Designing a small binder for Flavobacterium RecX

A phenylalanine sits between an arginine and a lysine on a helix of the regulatory protein RecX from Flavobacterium, an oily ring with a positive charge on either side. The surrounding surface repeats that mix of aromatic and basic side chains, and it is the target here for a 78-residue helical minibinder. All structures and binding outcomes that follow come from computation, not from measurement.

The target sequence: MNMIPQAIDLIVVHLITHNFLNEERFARSFARGKHRFKKWGRFRIESELKSRHISSYNITKALQEIPKEVYWTTFHELAEKHWESIKIQNLQQKRKKFCDFLLRKGYETSLIFEKLNDLEKGITSEW

The starting binder: MKKEIKELRKYIKPFSKKKRDAMEEILDEAEKEGIPLDEVIIYLLLEIMDIPPDEKKKQRKEIKKLLKLLEKLEKEQQ

Structure prediction before any mutation:
Amino acid sequence: MNMIPQAIDLIVVHLITHNFLNEERFARSFARGKHRFKKWGRFRIESELKSRHISSYNITKALQEIPKEVYWTTFHELAEKHWESIKIQNLQQKRKKFCDFLLRKGYETSLIFEKLNDLEKGITSEW
Amino acid sequence: MKKEIKELRKYIKPFSKKKRDAMEEILDEAEKEGIPLDEVIIYLLLEIMDIPPDEKKKQRKEIKKLLKLLEKLEKEQQ
């Protein structure tokens, strides 16, 4: 049993909630930070907030902190970079690694599959 | 806010390379993009929460020192 990491987590939650007067501000900051620095998709942000017992109302507010254009740009840049980084010659294995990575980041399956199809045709996003 | 970021860089040095690099990225972007200090504090708190449990145990003193600094800085923003 390891009590020290749990105590640190409680202190961190306390500091965040004390600095912010309510659950909504925590959720908004969580969404901004995880998307900006960890490149998480909406599903992972939502899942992590749910596990911390954040209300569905405040999760909805938190996801609104990420403008659609920022989300789209971040996703496409991440996806393109990751596709190029996979040096596996077997295309079926490369596709699987690509999809698994973006699914773990929490991106929508329709977005991932559409991007995969474009990348296989040599099409990249223009912005 | 330059003074606070310089002090924060000192407090993150003892962490593992992976965690130090993540925290340095936050501080670097704060200087480059002008992220407000209250947001920097929250992003660093989120990184502390993400530290693996075994690493939290090994580095409990360094984590407590950083948490104290973050709390002090947060109070100065009120």
């Amino acid at each position: 049993m390891n009590m020290i990491p749990q105590a640190i987590d409680l202190i961190v939650v306390h500091l965040i909630t004390h600095n912010f007067l309510n659950e909504e501000r925590f959720a908004r900051s969580f969404a901004r930070g995880k998307h900006r620095f960890k490149k998480w998709g909406r599903f992972r942000i939502e899942s992590e907030l749910k596990s911390r017992h954040i209300s569905s109302y405040n999760i909805t507010k938190a996801l609104q902190e990420i403008p659609k254009e920022v989300y789209w740009t971040t996703f496409h840049e991440l996806a393109e970079k990751h596709w190029e980084s996979i040096k596996i010659q077997n295309l079926q294995q490369k596709r699987k690694k690509f999809c698994d990575f973006l699914l773990r980041k929490g991106y929508e399956t329709s977005l991932i599959f559409e991007k995969l199809n474009d990348l296989e045709k040599g099409i990249t996003s223009e912005w | 806010m330059k003074k606070e970021i310089k002090e924060l860089r000192k407090y993150i040095k003892p962490f593992s390379k992976k965690k130090r690099d993540a925290m340095e990225e936050i501080l670097d972007e704060a200087e480059k993009e002008g992220i407000p200090l209250d947001e920097v504090i929250i992003y660093l708190l989120l990184e502390i929460m993400d530290i693996p449990p075994d690493e939290k145990k090994k580095q409990r003193k360094e984590i407590k020192k950083l948490l104290k600094l973050l709390e002090k800085l947060e109070k100065e923003q009120q």

That phenylalanine is the target's F37. In the starting model, the binder's second helix leans against it through E25, I26 and E29. The third helix lays I42, Y43 and L46 along target residues F20, S29, F30, G33 and F37, while its E39, E47 and D50 pair with target R32, K38 and K34. The fourth helix runs beside the target's N-terminal stretch. Each trial makes one or two substitutions in the running best and is compared with it.

Trial 1. I48S, in the binder's third helix, is disfavored by the calculation. I48 rests against the target's V12, a simple meeting of two hydrophobic side chains. With the small, polar serine in its place, the model no longer settles on a reliable arrangement of the complex. Lost hydrophobic packing is a plausible cause, though there are no trustworthy new contacts to examine. The starting design remains the running best.

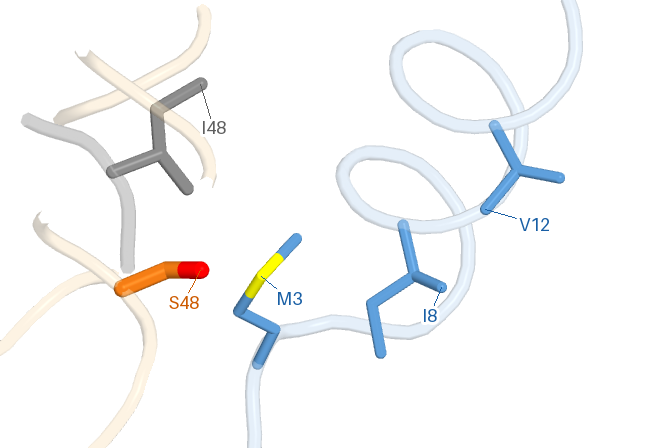
I48S near target M3, I8 and V12, with the old side chain in gray, the new one in orange and target residues in blue. Only one of the repeated predictions is pictured each time, with dashes for its possible hydrogen bonds; only those that persist from model to model count as bonds in the text.

Trial 2. E74K, in the fourth helix, leaves predicted affinity about the same. The glutamate lies against target N19; the lysine touches both H18 and N19 and hydrogen bonds to the H18 backbone. The binder shifts, gaining a salt bridge from its D50 to target R52, among other contacts, while its E25 leaves F37. These changes bring no net advantage, and E74 stays.

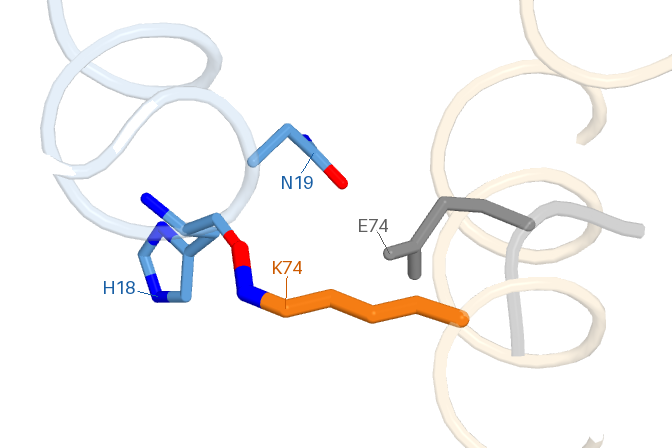
E74K beside target H18 and N19, with the old binder overlaid on the new pose.

Trial 3. With L46I, in the third helix, predicted affinity increases. Leucine touches only the target's F30, whereas isoleucine reaches F26, S29 and F30. The two are the same size, but isoleucine branches closer to the backbone, a shape that seems to fit this aromatic patch better. The binder also moves, pairing its D50 with target R52 and bringing its E71 against F20, while E25 slips off F37. L46I joins the running best.

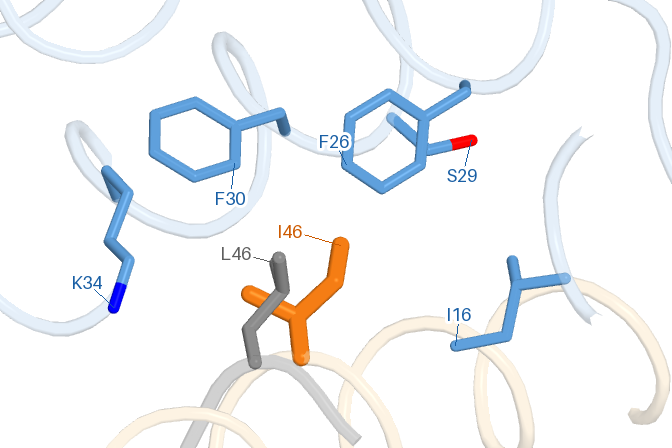
L46I among target I16, F26, S29, F30 and K34.

Trial 4. E39L and K56E together are strongly disfavored by the calculation. E39, in the third helix, forms a salt bridge with target R32, which the leucine replaces with a mere brush against S29. K56, in the fourth helix, touches target I8 and pairs with D9, while the glutamate finds no lasting partner. A salt bridge from binder E74 to target R25 also disappears. Lost charge pairing is a likely explanation, but this trial cannot divide the cost between the substitutions. Neither is kept.

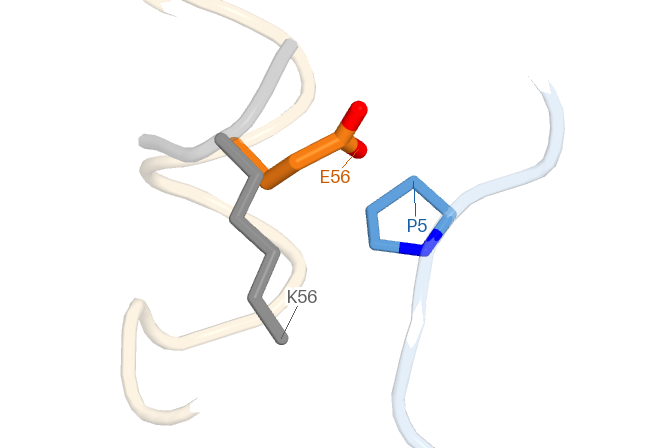
K56E near target P5, with the old binder overlaid on the new pose.

Trial 5. Combining I35L with Y43N decreases predicted affinity sharply. In the loop before the third helix, L35 keeps the isoleucine's contact with target R36 and adds F37. The bigger change is on the helix itself, where Y43 covers target S29, R32, G33 and F37 and hydrogen bonds to R32. Asparagine retains only F37, and the pose shifts. The missing ring is the natural suspect, although the two substitutions are not separated here. Both are dropped.

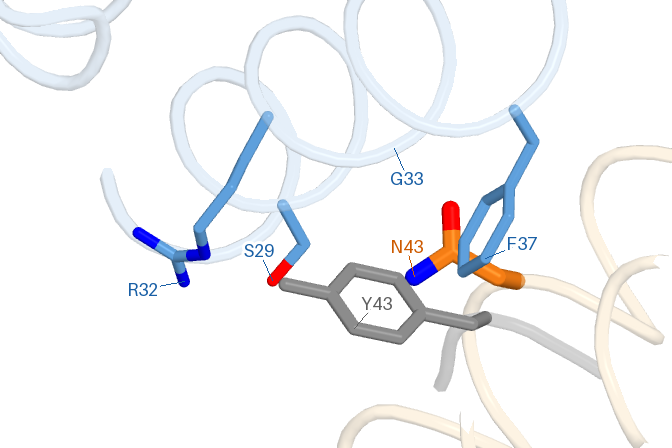
Y43N facing target S29, R32, G33 and F37.

Trial 6. The calculation disfavors D38M, near the start of the third helix. The aspartate makes a salt bridge with the target's R25, which methionine only grazes, and binder Y43 loses its contact with S29. A longer but uncharged side chain appears to be a poor exchange for an acid opposite this arginine. D38 stays.

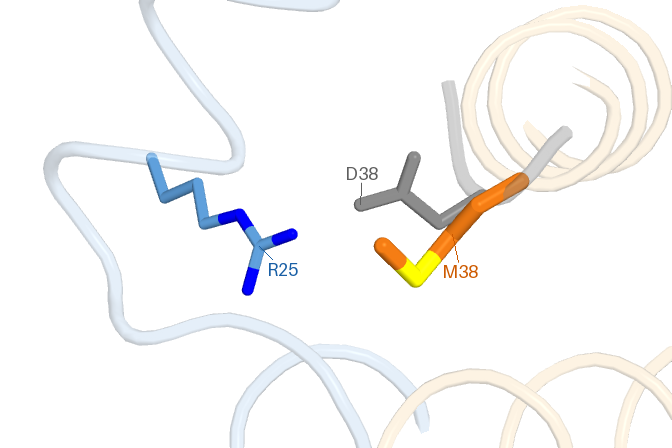
D38M next to target R25.

Trial 7. Predicted affinity decreases with E39K. The glutamate's salt bridge to target R32 is gone, and the lysine makes no consistent contact with the target. The neighboring bridge between binder D38 and target R25 is lost too. This time position 39 changes alone, and the result agrees with the leucine of trial 4 in suggesting that this basic part of RecX calls for a negative charge. E39 is retained.

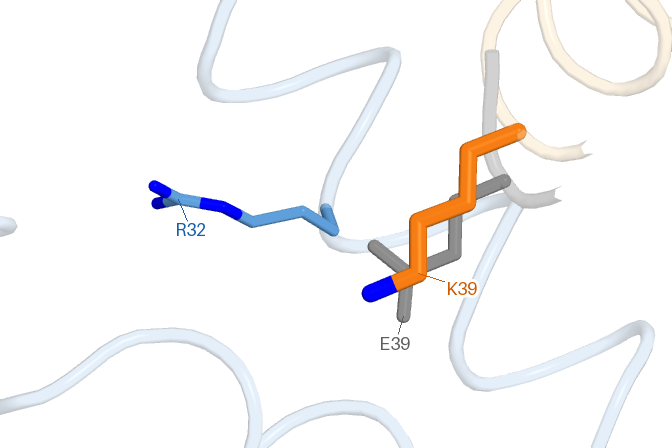
E39K opposite target R32.

Trial 8. Y43W is favored by the calculation. Tryptophan gives up the tyrosine's contact and hydrogen bond with target R32, but still covers S29, G33 and F37, and it hydrogen bonds to the S29 backbone. Glycine has no side chain, so G33 leaves room on the target helix that a broad ring can plausibly fill. Elsewhere, binder E25 returns to F37, and binder K19 is no longer close to the like charge of target K38. Y43W is carried forward alongside L46I.

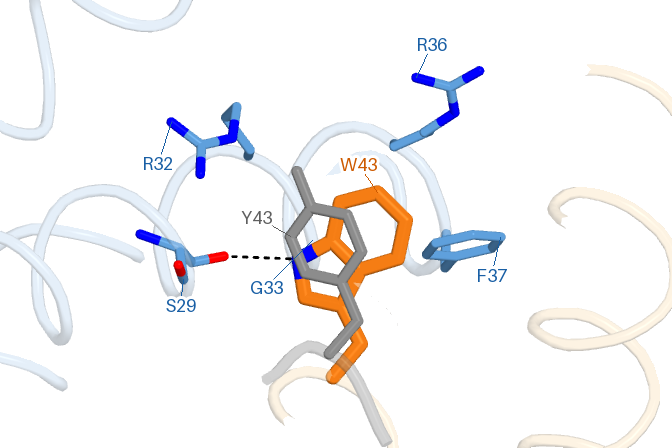
Y43W against target S29, R32, G33, R36 and F37.

Trial 9. K56E paired with E74A, both in the fourth helix, increases predicted affinity. By now K56 has no regular contact with the target, and neither does its replacement. A74 keeps the glutamate's contact with target F20 but cannot keep its salt bridge to R25. The pose shifts so that binder D38 and I41 settle against F20 and D38 also lies along R25, while binder L67 leaves H14 and L15, and E71 leaves F20. The gain may come from this closer seating of the third helix, but neither substitution can take the credit alone. Both enter the running best.

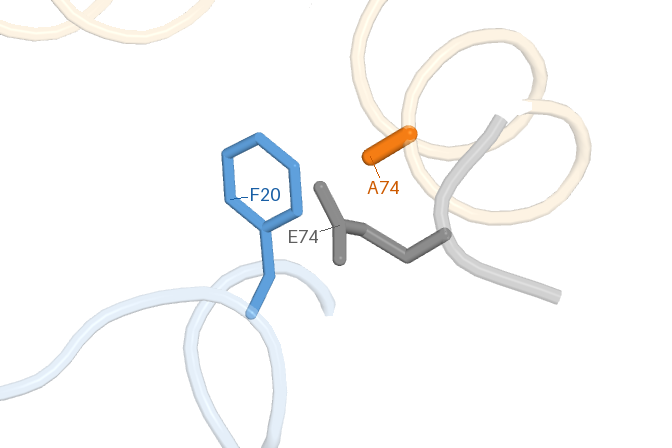
E74A beside target F20, with the old binder overlaid on the new pose.

Trial 10. The calculation is essentially indifferent to L45I with E71D. In the current pose, neither L45 in the third helix nor E71 in the fourth holds on to the target. I45 lightly brushes target I8, V12 and L15, D71 hydrogen bonds to H14, and binder K75 also meets H14. New contacts along this edge do not add up to a predicted gain, so the running best is unchanged.

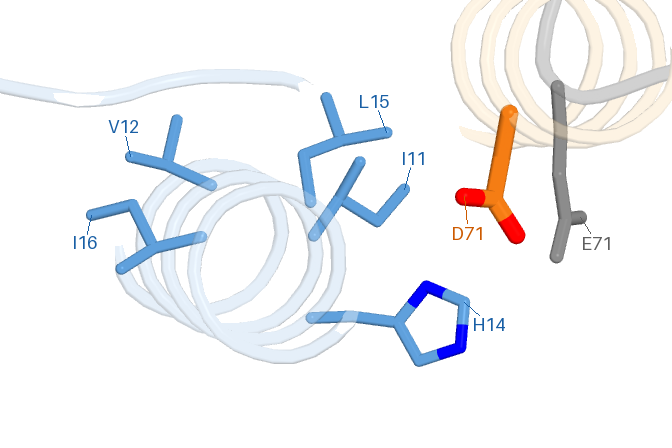
E71D near target I11, V12, H14, L15 and I16.

Trial 11. A large decrease in predicted affinity follows I26L with I42V. In the second helix, L26 touches target F37 just as the isoleucine does. In the third, I42 spans target F20, L21, R25 and S29, and the shorter valine no longer reaches R25. Binder D38 also stops lying along that arginine, while L45 picks up L15. Looser packing around R25 could explain the drop, though the altered shape at position 26 may contribute. Both isoleucines stay.

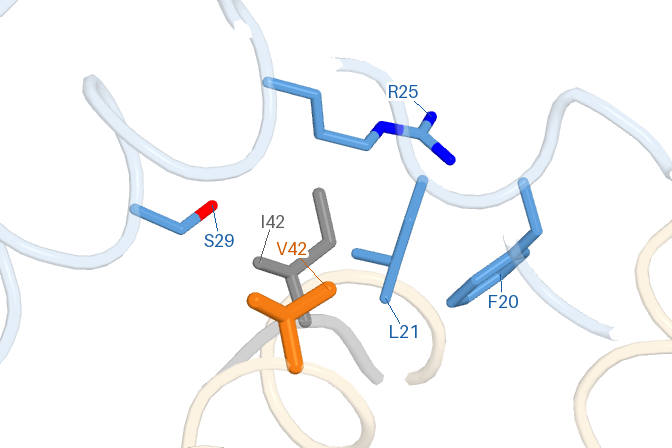
I42V among target F20, L21, R25 and S29.

Trial 12. W43A is heavily disfavored. Alanine's methyl group cannot reproduce the tryptophan's cover of target S29, G33 and F37 or its hydrogen bond to the S29 backbone, and the calculation fails to place the binder with any certainty. Taken with the tyrosine and asparagine variants, this suggests that a large aromatic ring here anchors the interface. W43 is kept.

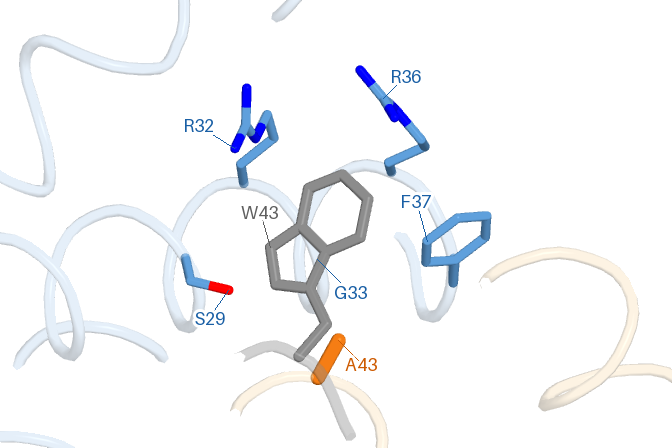
W43A facing target S29, R32, G33, R36 and F37.

Trial 13. With L45E, predicted affinity falls steeply. The leucine has no persistent target contact, whereas the glutamate hydrogen bonds to target H14 and touches H14 and L15. The binder shifts, bringing its I48 onto I11 and its M49 onto L15, but D38 leaves F20, I42 leaves R25, and E39 loses a hydrogen bond to S29. A charge at this hydrophobic position may pull the third helix out of its better seat, which would fit with the tolerance of isoleucine in trial 10. L45 stays.

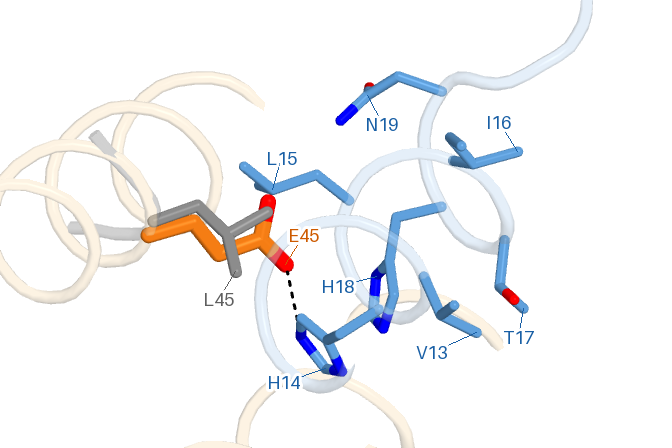
L45E beside the target stretch from V13 to N19, including H14 and L15.

Trial 14. E25L, in the second helix, makes no appreciable difference to predicted affinity. Both side chains lie against the target's F37, and with leucine, binder W43 also touches R32 and K75 touches H14. Leucine might seem the better partner for a phenyl ring, but the carbon stem of glutamate apparently serves as well. The substitution is not adopted.

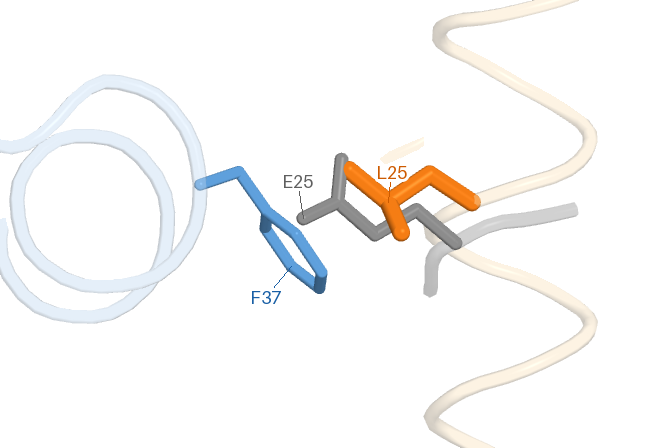
E25L against target F37.

Trial 15. Predicted affinity holds level with D50E, at the end of the third helix. Aspartate forms salt bridges with target K34 and R52, and the longer glutamate keeps both. Binder K75 gains a hydrogen bond to target H14, to no evident benefit. These long, flexible basic side chains can probably adjust to either acid. D50 remains.

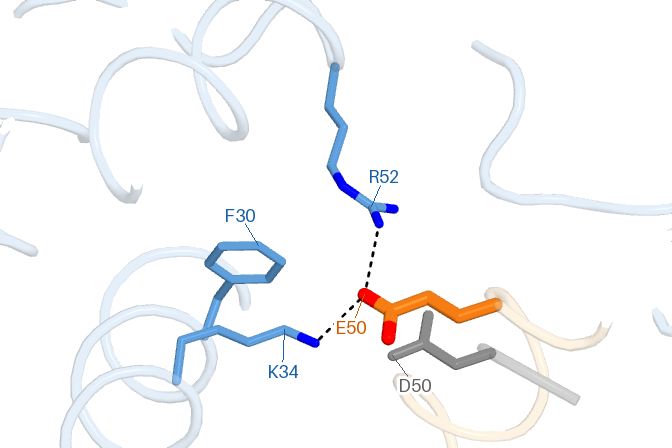
D50E near target F30, K34 and R52.

Trial 16. L45I and D50E together are neither favored nor disfavored. I45 just skims target V12, where the leucine has no stable contact, and E50 again preserves the bridges to K34 and R52. Binder W43 adds a contact with target R36. Both conservative substitutions behave much as they did before, and the running best stands.

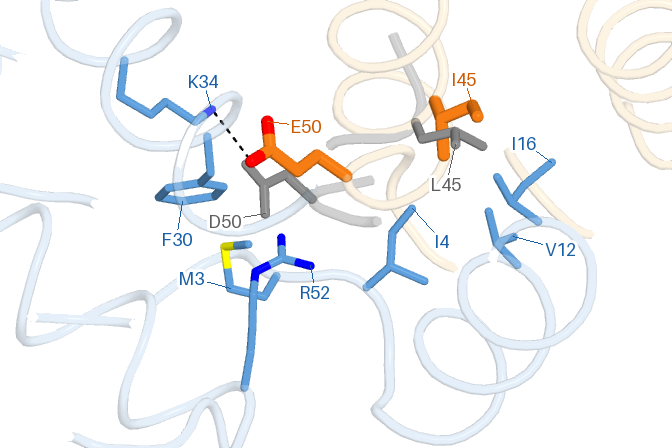
D50E and L45I with target M3, I4, V12, I16, F30, K34 and R52.

Trial 17. The calculation strongly disfavors V40T, in the third helix. Neither valine nor threonine keeps contact with the target, yet the pose shifts, so the interface contacts do not explain the result. Threonine swaps a methyl group for a hydroxyl, which might disturb the binder's own packing, but that is conjecture. V40 is retained.

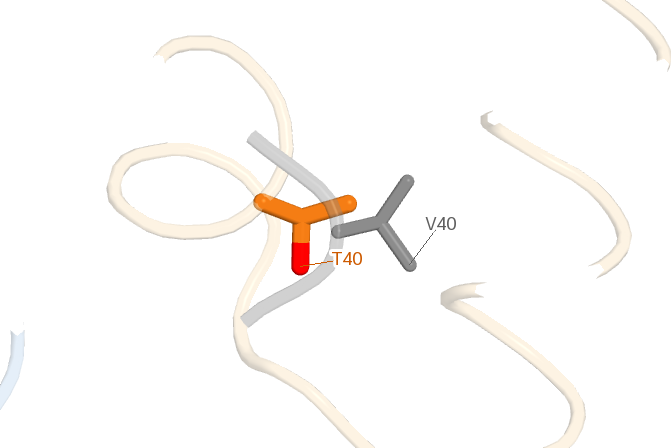
V40T, with no target residue close enough to be drawn.

Trial 18. Q59M, in the fourth helix, leaves predicted affinity practically unchanged. Neither the polar glutamine nor the hydrophobic methionine engages the target, and no contacts change elsewhere. Q59 stays.

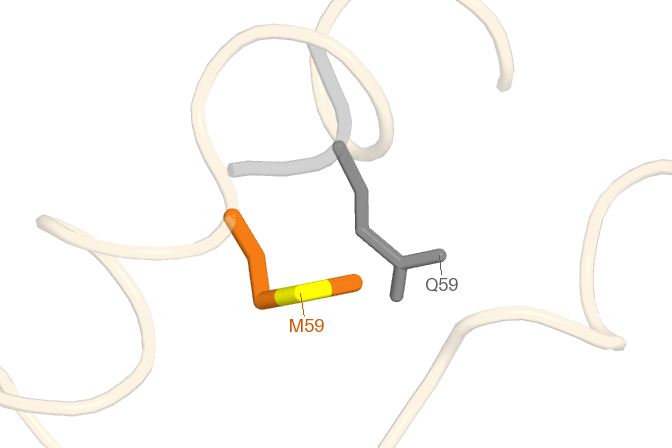
Q59M, with no target residue near enough to appear.

The best design overall is the one from trial 9, carrying Y43W, L46I, K56E and E74A. The calculation favors it over the starting binder by a wide margin and models its interface with confidence.

The final binder: MKKEIKELRKYIKPFSKKKRDAMEEILDEAEKEGIPLDEVIIWLLIEIMDIPPDEEKKQRKEIKKLLKLLEKLAKEQQ

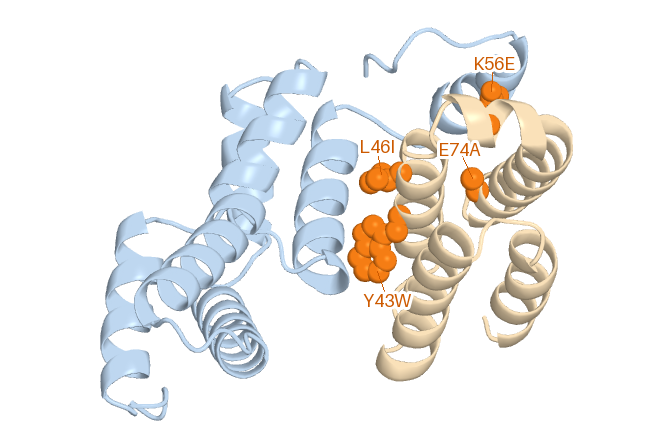
The whole final complex, with the target in pale blue, the binder in pale orange and the side chains that differ from the start as orange spheres.

The predictions favor a binder whose third helix carries the interface, with hydrophobic side chains in the middle and acids at both ends. Binder position 43 wants a large aromatic over target S29, G33 and F37, with tryptophan ahead of tyrosine. At 46, isoleucine is preferred to leucine against F26 and F30. I42 fills the space by F20, L21, R25 and S29, and is best left at full length, although it was only shortened together with another substitution. Acids at binder 38 and 39 meet target R25 and R32, and either acid at 50 pairs with K34 and R52. Around this core, binder E25, I26 and E29 surround F37, I41 and A74 touch F20, and M49 touches F26.

The changes to avoid, by the same predictions, are a small side chain at binder position 43, loss of the negative charge at 38 or 39, and the polar replacements tried at 40, 45 and 48, even where the original residue has little lasting contact with RecX. Extra contacts near the target's H14 bring no predicted gain in these designs, and the calculation favors keeping the third helix closely seated against the target from F20 to F37.